The target is a TrmB family transcriptional regulator from Staphylococcus, possibly just one domain of it. Its site is largely helical, and the binder is an antibody Fv.

Target sequence: MTLEQRVLLAFENAEQFTYKDVANEFQIKQQYAKTILSRLKTKEKIESTDKGFWKVIQNEITYSTNERKKQVLQEQFEHLAELNQESTDATEIEERIKLMIRLANLF

Starting design: VH: EVQLQQSGAELVRAGSSVKMSCKASGYDFEFYNMNWVKQRPGQGLEWIGYILPLIGYAKYNEKFKGKTTLTVDKSSSTAYMQLRSLTSEDSAVYFCARPRNPYYNALFEYWGQGTTLTVSS VL: DISMTQGTSSLSARLGDRVTISCRASQDIFKVLNWYQQKPDGTVSLLIYYSRILISGVPSRFSGSGSGTDYSLTISTLEQEDIATYFCQQIYKSPTTFGGGTKLEIK

The light chain (LC) starts out near target residues M1 to E25, while the heavy chain (HC) shares that patch and also reaches K45, T65, R68 and L103. Binder residues always carry HC or LC, unprefixed residues are the target's, and numbering is sequential along each chain. All structures and outcomes here are computed, and none has been measured.

Problem: HC N105 has no stable contact, and LC I53 grazes L9, A10 and N13. Does HC N105M + LC I53H make predicted binding better or worse than at the start?

Solution: Better, and both changes are kept. HC M105 packs against H79, LC H53 hydrogen-bonds to the A10 backbone, and HC Y50 and HC Y57 gain hydrogen bonds to H79 and R96. Either change could be responsible.

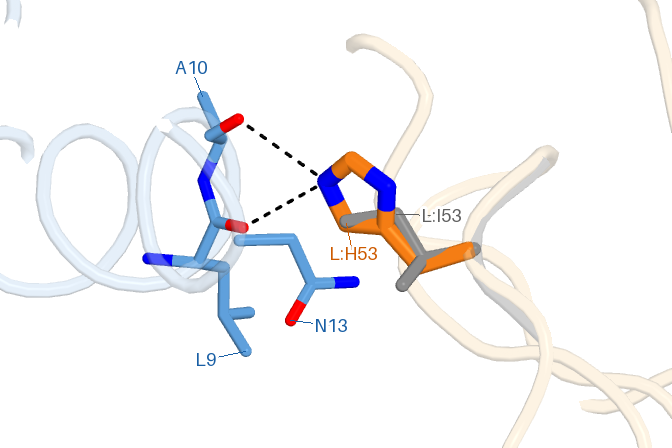
LC I53H beside L9, A10 and N13, with the old side chain in gray overlaid on the new pose, the new one in orange and the target in blue. In every panel, a dashed line is a polar contact in that particular model; the discussion ignores those that don't recur across predictions.

Problem: HC L52 rests on Q76, and LC L54 skims N13. HC Y57 lies against L80, L83, E95, R96 and L99. Is predicted binding preserved in HC L52I + HC Y57D + LC L54Y?

Solution: No, it is sharply reduced. HC I52 loosens from Q76, and LC Y54 still only skims N13. HC D57 keeps L99 and forms a salt bridge with R102, probably poor compensation for a ring covering several leucines.

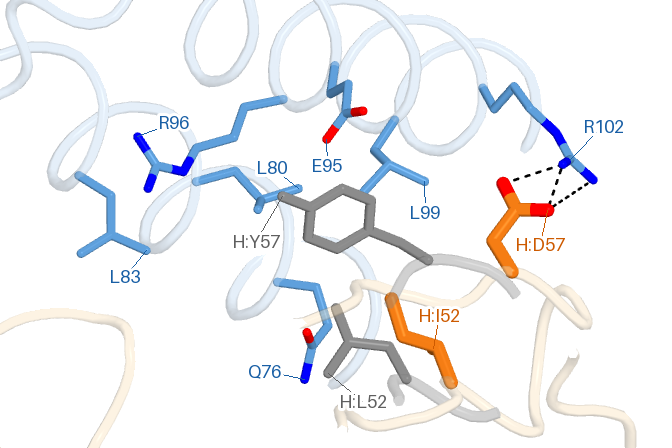
HC Y57D and HC L52I with Q76, L80, L83, R96, L99 and R102.

Problem: HC Y32 hydrogen-bonds to R68, HC Y104 to the L8 and L9 backbone, and LC Y49 to E12 and N13. True or false: HC Y32N + HC Y104N + LC Y49A strengthens modelled binding.

Solution: False; it gets much weaker. These hydrogen bonds vanish and the pose shifts, though HC N104 still meets L9. Removing three rings at once probably costs too much support.

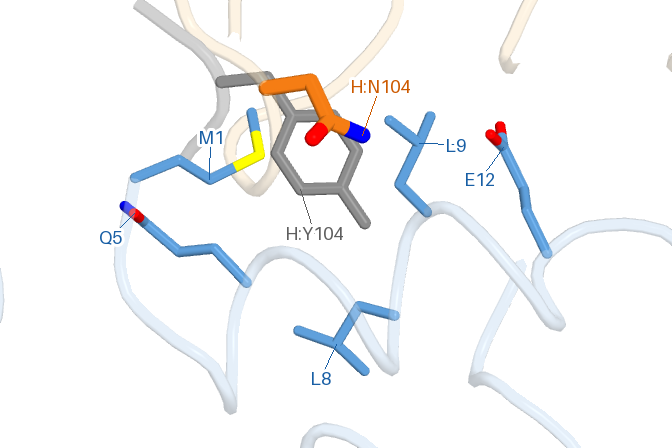
HC Y104N with L8, L9 and E12.

Problem: HC I55 packs against L103, and HC Y57 covers its leucine-rich patch. How does HC I55V + HC Y57H alter predicted binding?

Solution: It erodes it. HC V55 hardly reaches L103, and HC H57 retains only L99. Both smaller side chains seem to underfill this hydrophobic surface.

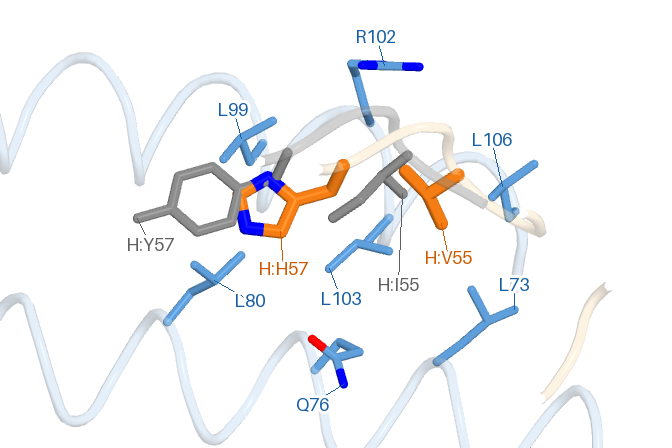
HC Y57H and HC I55V with L80, L99 and L103.

Problem: HC F31 spans R68, K69 and V72, while LC Y92 leans on R6 and shares a backbone hydrogen bond with M1. Should we expect HC F31V + LC Y92G to boost binding?

Solution: No, expect a decline. HC V31 keeps only V72, and LC G92 only the backbone bond. The rings probably help by lying along arginine and lysine side chains.

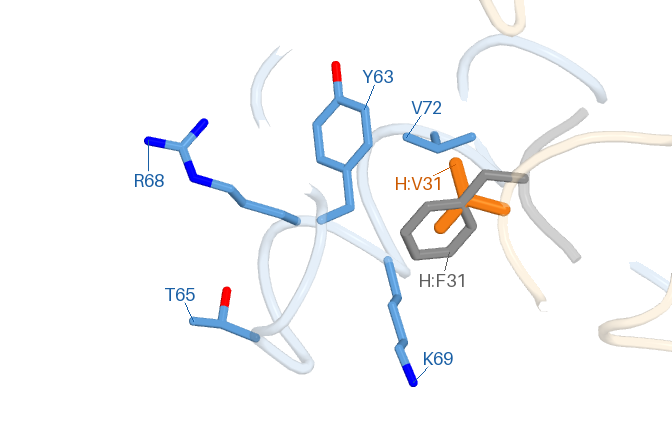
HC F31V with R68, K69 and V72.

Problem: HC Y103 contacts Q5, L8, K45 and E75; LC F30 contacts R6, and LC V32 both M1 and R6. Does HC Y103R + LC F30A + LC V32N bring stronger predicted binding than the best design so far?

Solution: No, it is about level, so the mutant is set aside. HC R103 forms a salt bridge with E75 and a hydrogen bond to the I57 backbone, while both LC positions loosen. Gain and loss may cancel.

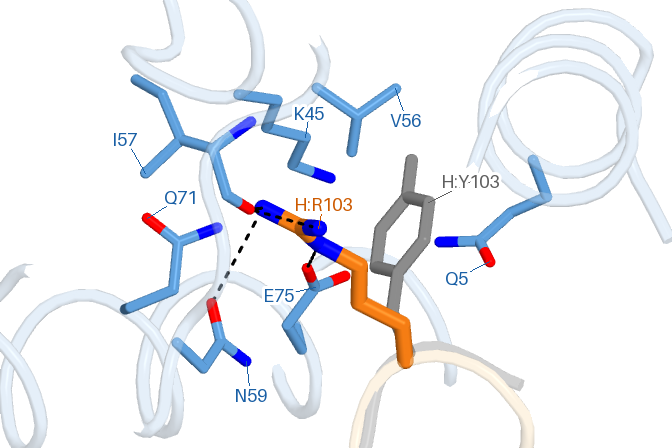
HC Y103R with K45, I57 and E75.

Problem: HC R100 forms a salt bridge with E12, and HC Y103 again sits among Q5, L8, K45 and E75. Does HC R100K + HC Y103R leave predicted binding better or worse?

Solution: Better, and this becomes the best design so far. HC K100 pairs with both E12 and E60, and HC R103 again engages E75 and I57. Positive charge seems to suit these glutamates, and the LC packing is intact this time, but neither change is tested alone.

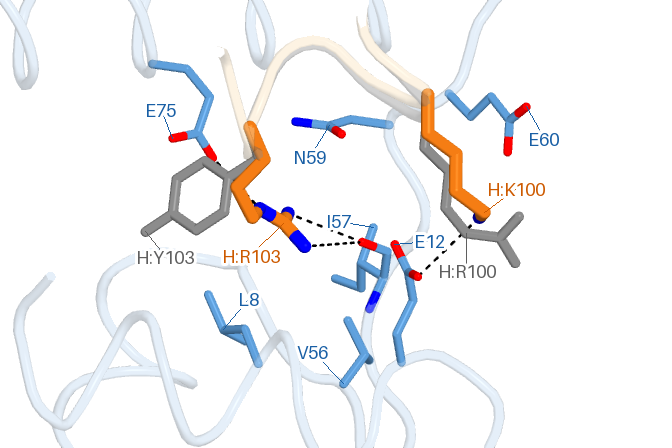
HC Y103R and HC R100K with E12, I57, E60 and E75.

Problem: HC D28 contacts T62 and Y63, HC P102 contacts N59 and V72, and HC Y104 contacts M1, L8 and L9. Is modelled binding preserved in HC D28N + HC P102G + HC Y104V?

Solution: Preserved and improved, so all three are carried forward. Each new residue touches the target less, though HC F31 regains R68 and HC L54 gains Q76. A smaller, more flexible CDR-H3 may let neighboring loops settle, but the contacts offer no clear explanation.

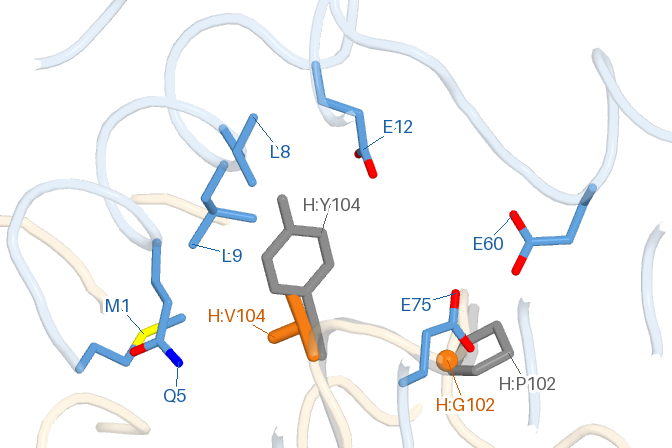
HC Y104V and HC P102G with M1, L9, E60 and E75.

Problem: HC E30 brushes V72 and Q76, and HC Y57 hydrogen-bonds to R96 amid the leucines. True or false: HC E30M + HC Y57D strengthens predicted binding.

Solution: False; it falls steeply. HC M30 remains peripheral, whereas HC D57 keeps only L99, making the missing ring the likelier cause.

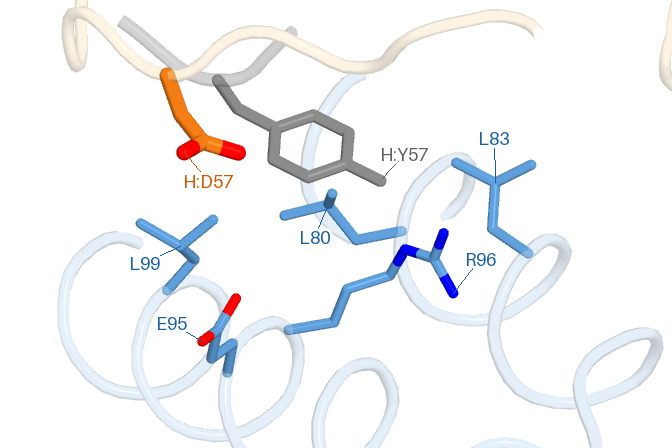
HC Y57D with L80, L83, R96 and L99.

Problem: HC Y50 and HC M105 both contact H79, while LC Y50 covers L9 and A10 and hydrogen-bonds to E25. How does HC Y50G + HC M105L + LC Y50I affect modelled binding?

Solution: It erodes it severely. HC L105 still meets H79, but HC G50 loses contact and LC I50 retains only L9. Each tyrosine supplies packing and a hydrogen bond, so their removal probably dominates.

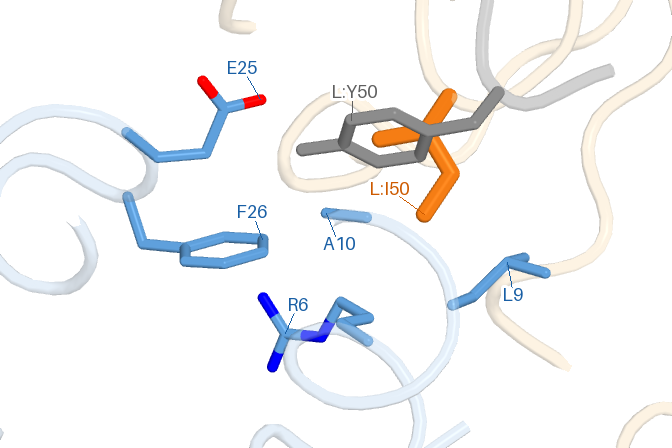
LC Y50I with L9, A10 and E25.

Problem: HC L52 rests on Q76, HC Y57 on the leucines, and LC V32 on M1 and R6. Should we expect HC L52P + HC Y57N + LC V32T to boost binding?

Solution: No, expect a large decline. LC T32 keeps its contacts, but both HC positions disengage and the pose moves. Besides the lost ring, proline may distort CDR-H2.

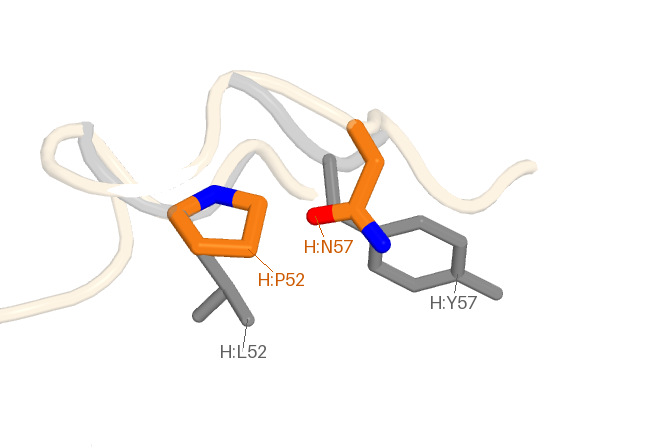
HC Y57N and HC L52P, with the old binder overlaid on the new pose and no target residue near enough to draw.

Problem: HC L52 and HC L54 pack against Q76, and HC M105 against H79. Does HC L52S + HC L54N + HC M105N bring stronger predicted binding?

Solution: No, it weakens greatly. All three contacts disappear and the binder shifts, with HC N54 just grazing R68. Short polar side chains apparently cannot replace the nonpolar packing on this helix.

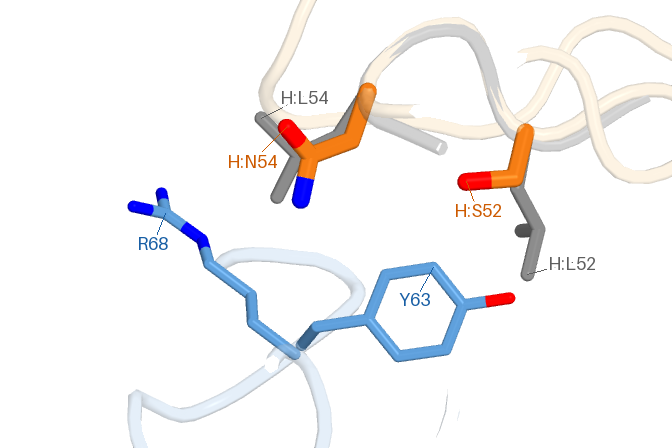
HC L54N and HC L52S near Y63 and R68, with the old binder overlaid on the new pose.

Problem: HC L52 contacts Q76, while HC R103 hydrogen-bonds to the I57 backbone, close to the like-charged K45. Does HC L52I + HC R103N leave predicted binding better or worse?

Solution: Worse. HC I52 holds on to Q76, but HC N103 makes no lasting contact. Arginine's reach seems to be worth the nearby repulsion.

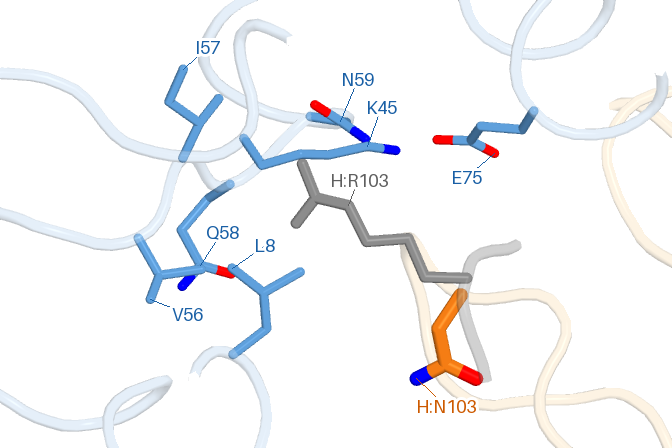
HC R103N with K45, I57 and E75.

Problem: HC G102 lightly touches E60 and E75, and HC L107 skims L9. Is predicted binding preserved in HC G102D + HC L107P?

Solution: No, it is heavily reduced. HC D102 gains V72 and a salt bridge with R68, and HC P107 still skims L9, but CDR-H2 loses packing on Q76, H79 and L99. Either change might reshape CDR-H3 and disturb its neighbor.

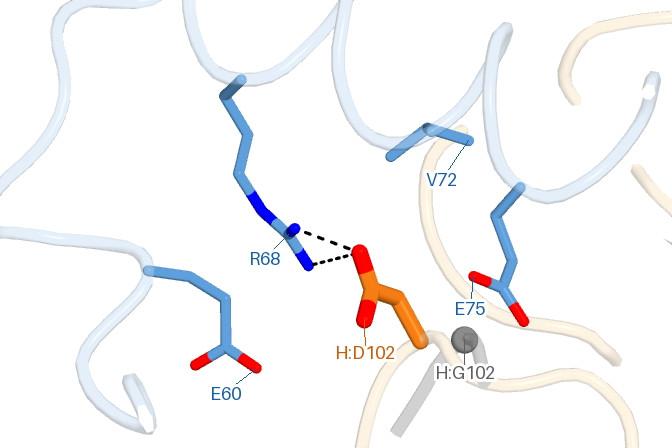
HC G102D with E60, R68, V72 and E75.

Problem: HC F31 spans T65, R68, K69 and V72, HC Y50 engages H79, and LC I91 grazes M1. True or false: HC F31W + HC Y50D + LC I91T strengthens modelled binding.

Solution: False; it is far weaker. HC W31 and LC T91 keep the old contacts, while HC D50 loses H79 and HC Y57 slips off L83 and E95. The missing tyrosine is the main suspect.

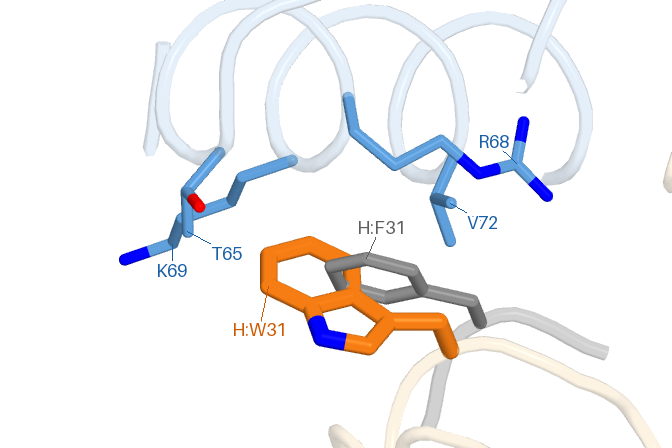
HC F31W with T65, R68, K69 and V72.

Problem: HC Y57 covers the leucine patch, and LC R52 forms a salt bridge with E25. How does HC Y57P + LC R52S alter predicted binding?

Solution: It erodes it badly. HC P57 reaches only L99, and LC S52 loses E25. Losses at opposite ends of the interface plausibly add up.

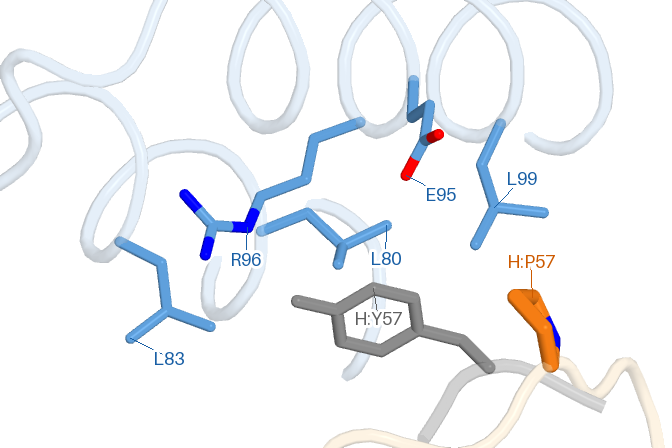
HC Y57P with L80, L83, R96 and L99.

Problem: LC F30 packs against R6, and LC V32 against M1 and R6. Should we expect LC F30Y + LC V32Q to boost binding?

Solution: No, expect a steep decline. Both keep their partners, although LC Y92 loses R6. Crowding is possible, but the contacts do not account for so large a drop.

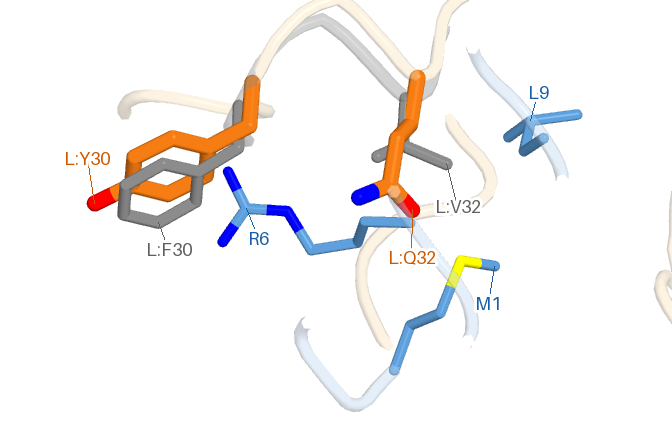
LC V32Q and LC F30Y with M1, R6 and L9.

The best design overall carries HC D28N + HC R100K + HC P102G + HC Y103R + HC Y104V + HC N105M + LC I53H. It is predicted to bind far better than the start, with a confidently modelled interface.

Final design: VH: EVQLQQSGAELVRAGSSVKMSCKASGYNFEFYNMNWVKQRPGQGLEWIGYILPLIGYAKYNEKFKGKTTLTVDKSSSTAYMQLRSLTSEDSAVYFCARPKNGRVMALFEYWGQGTTLTVSS VL: DISMTQGTSSLSARLGDRVTISCRASQDIFKVLNWYQQKPDGTVSLLIYYSRHLISGVPSRFSGSGSGTDYSLTISTLEQEDIATYFCQQIYKSPTTFGGGTKLEIK

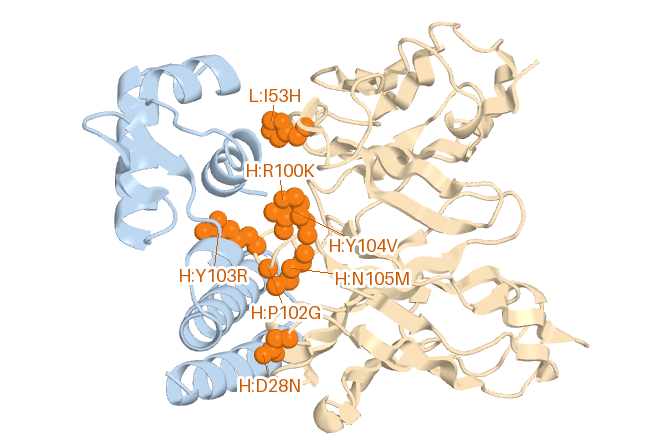
The final complex, with the target pale blue, the binder pale orange and side chains that differ from the start as orange spheres.

The predictions favor aromatic and nonpolar packing along the target's helices: HC Y57 over L80, L83, R96 and L99, HC Y50 and HC M105 at H79, HC L52 and HC L54 at Q76, HC I55 at L103, and HC F31 along T65 to V72. In CDR-H3 they favor HC K100 beside E12, a long side chain such as HC R103 reaching I57, and small residues at HC 102 and HC 104. At the other end, they favor keeping LC Y49 and LC Y50 around L9, hydrogen-bonded to E12, N13 and E25, with LC R52 paired to E25, LC H53 at A10, and LC F30, LC V32 and LC Y92 around M1 and R6.

Since every mutant combines changes, these preferences are inferences. The most consistent warnings are against replacing HC Y57 or HC Y50, putting short polar residues or proline into the CDR-H2 packing surface, and trading broad packing for a lone salt bridge.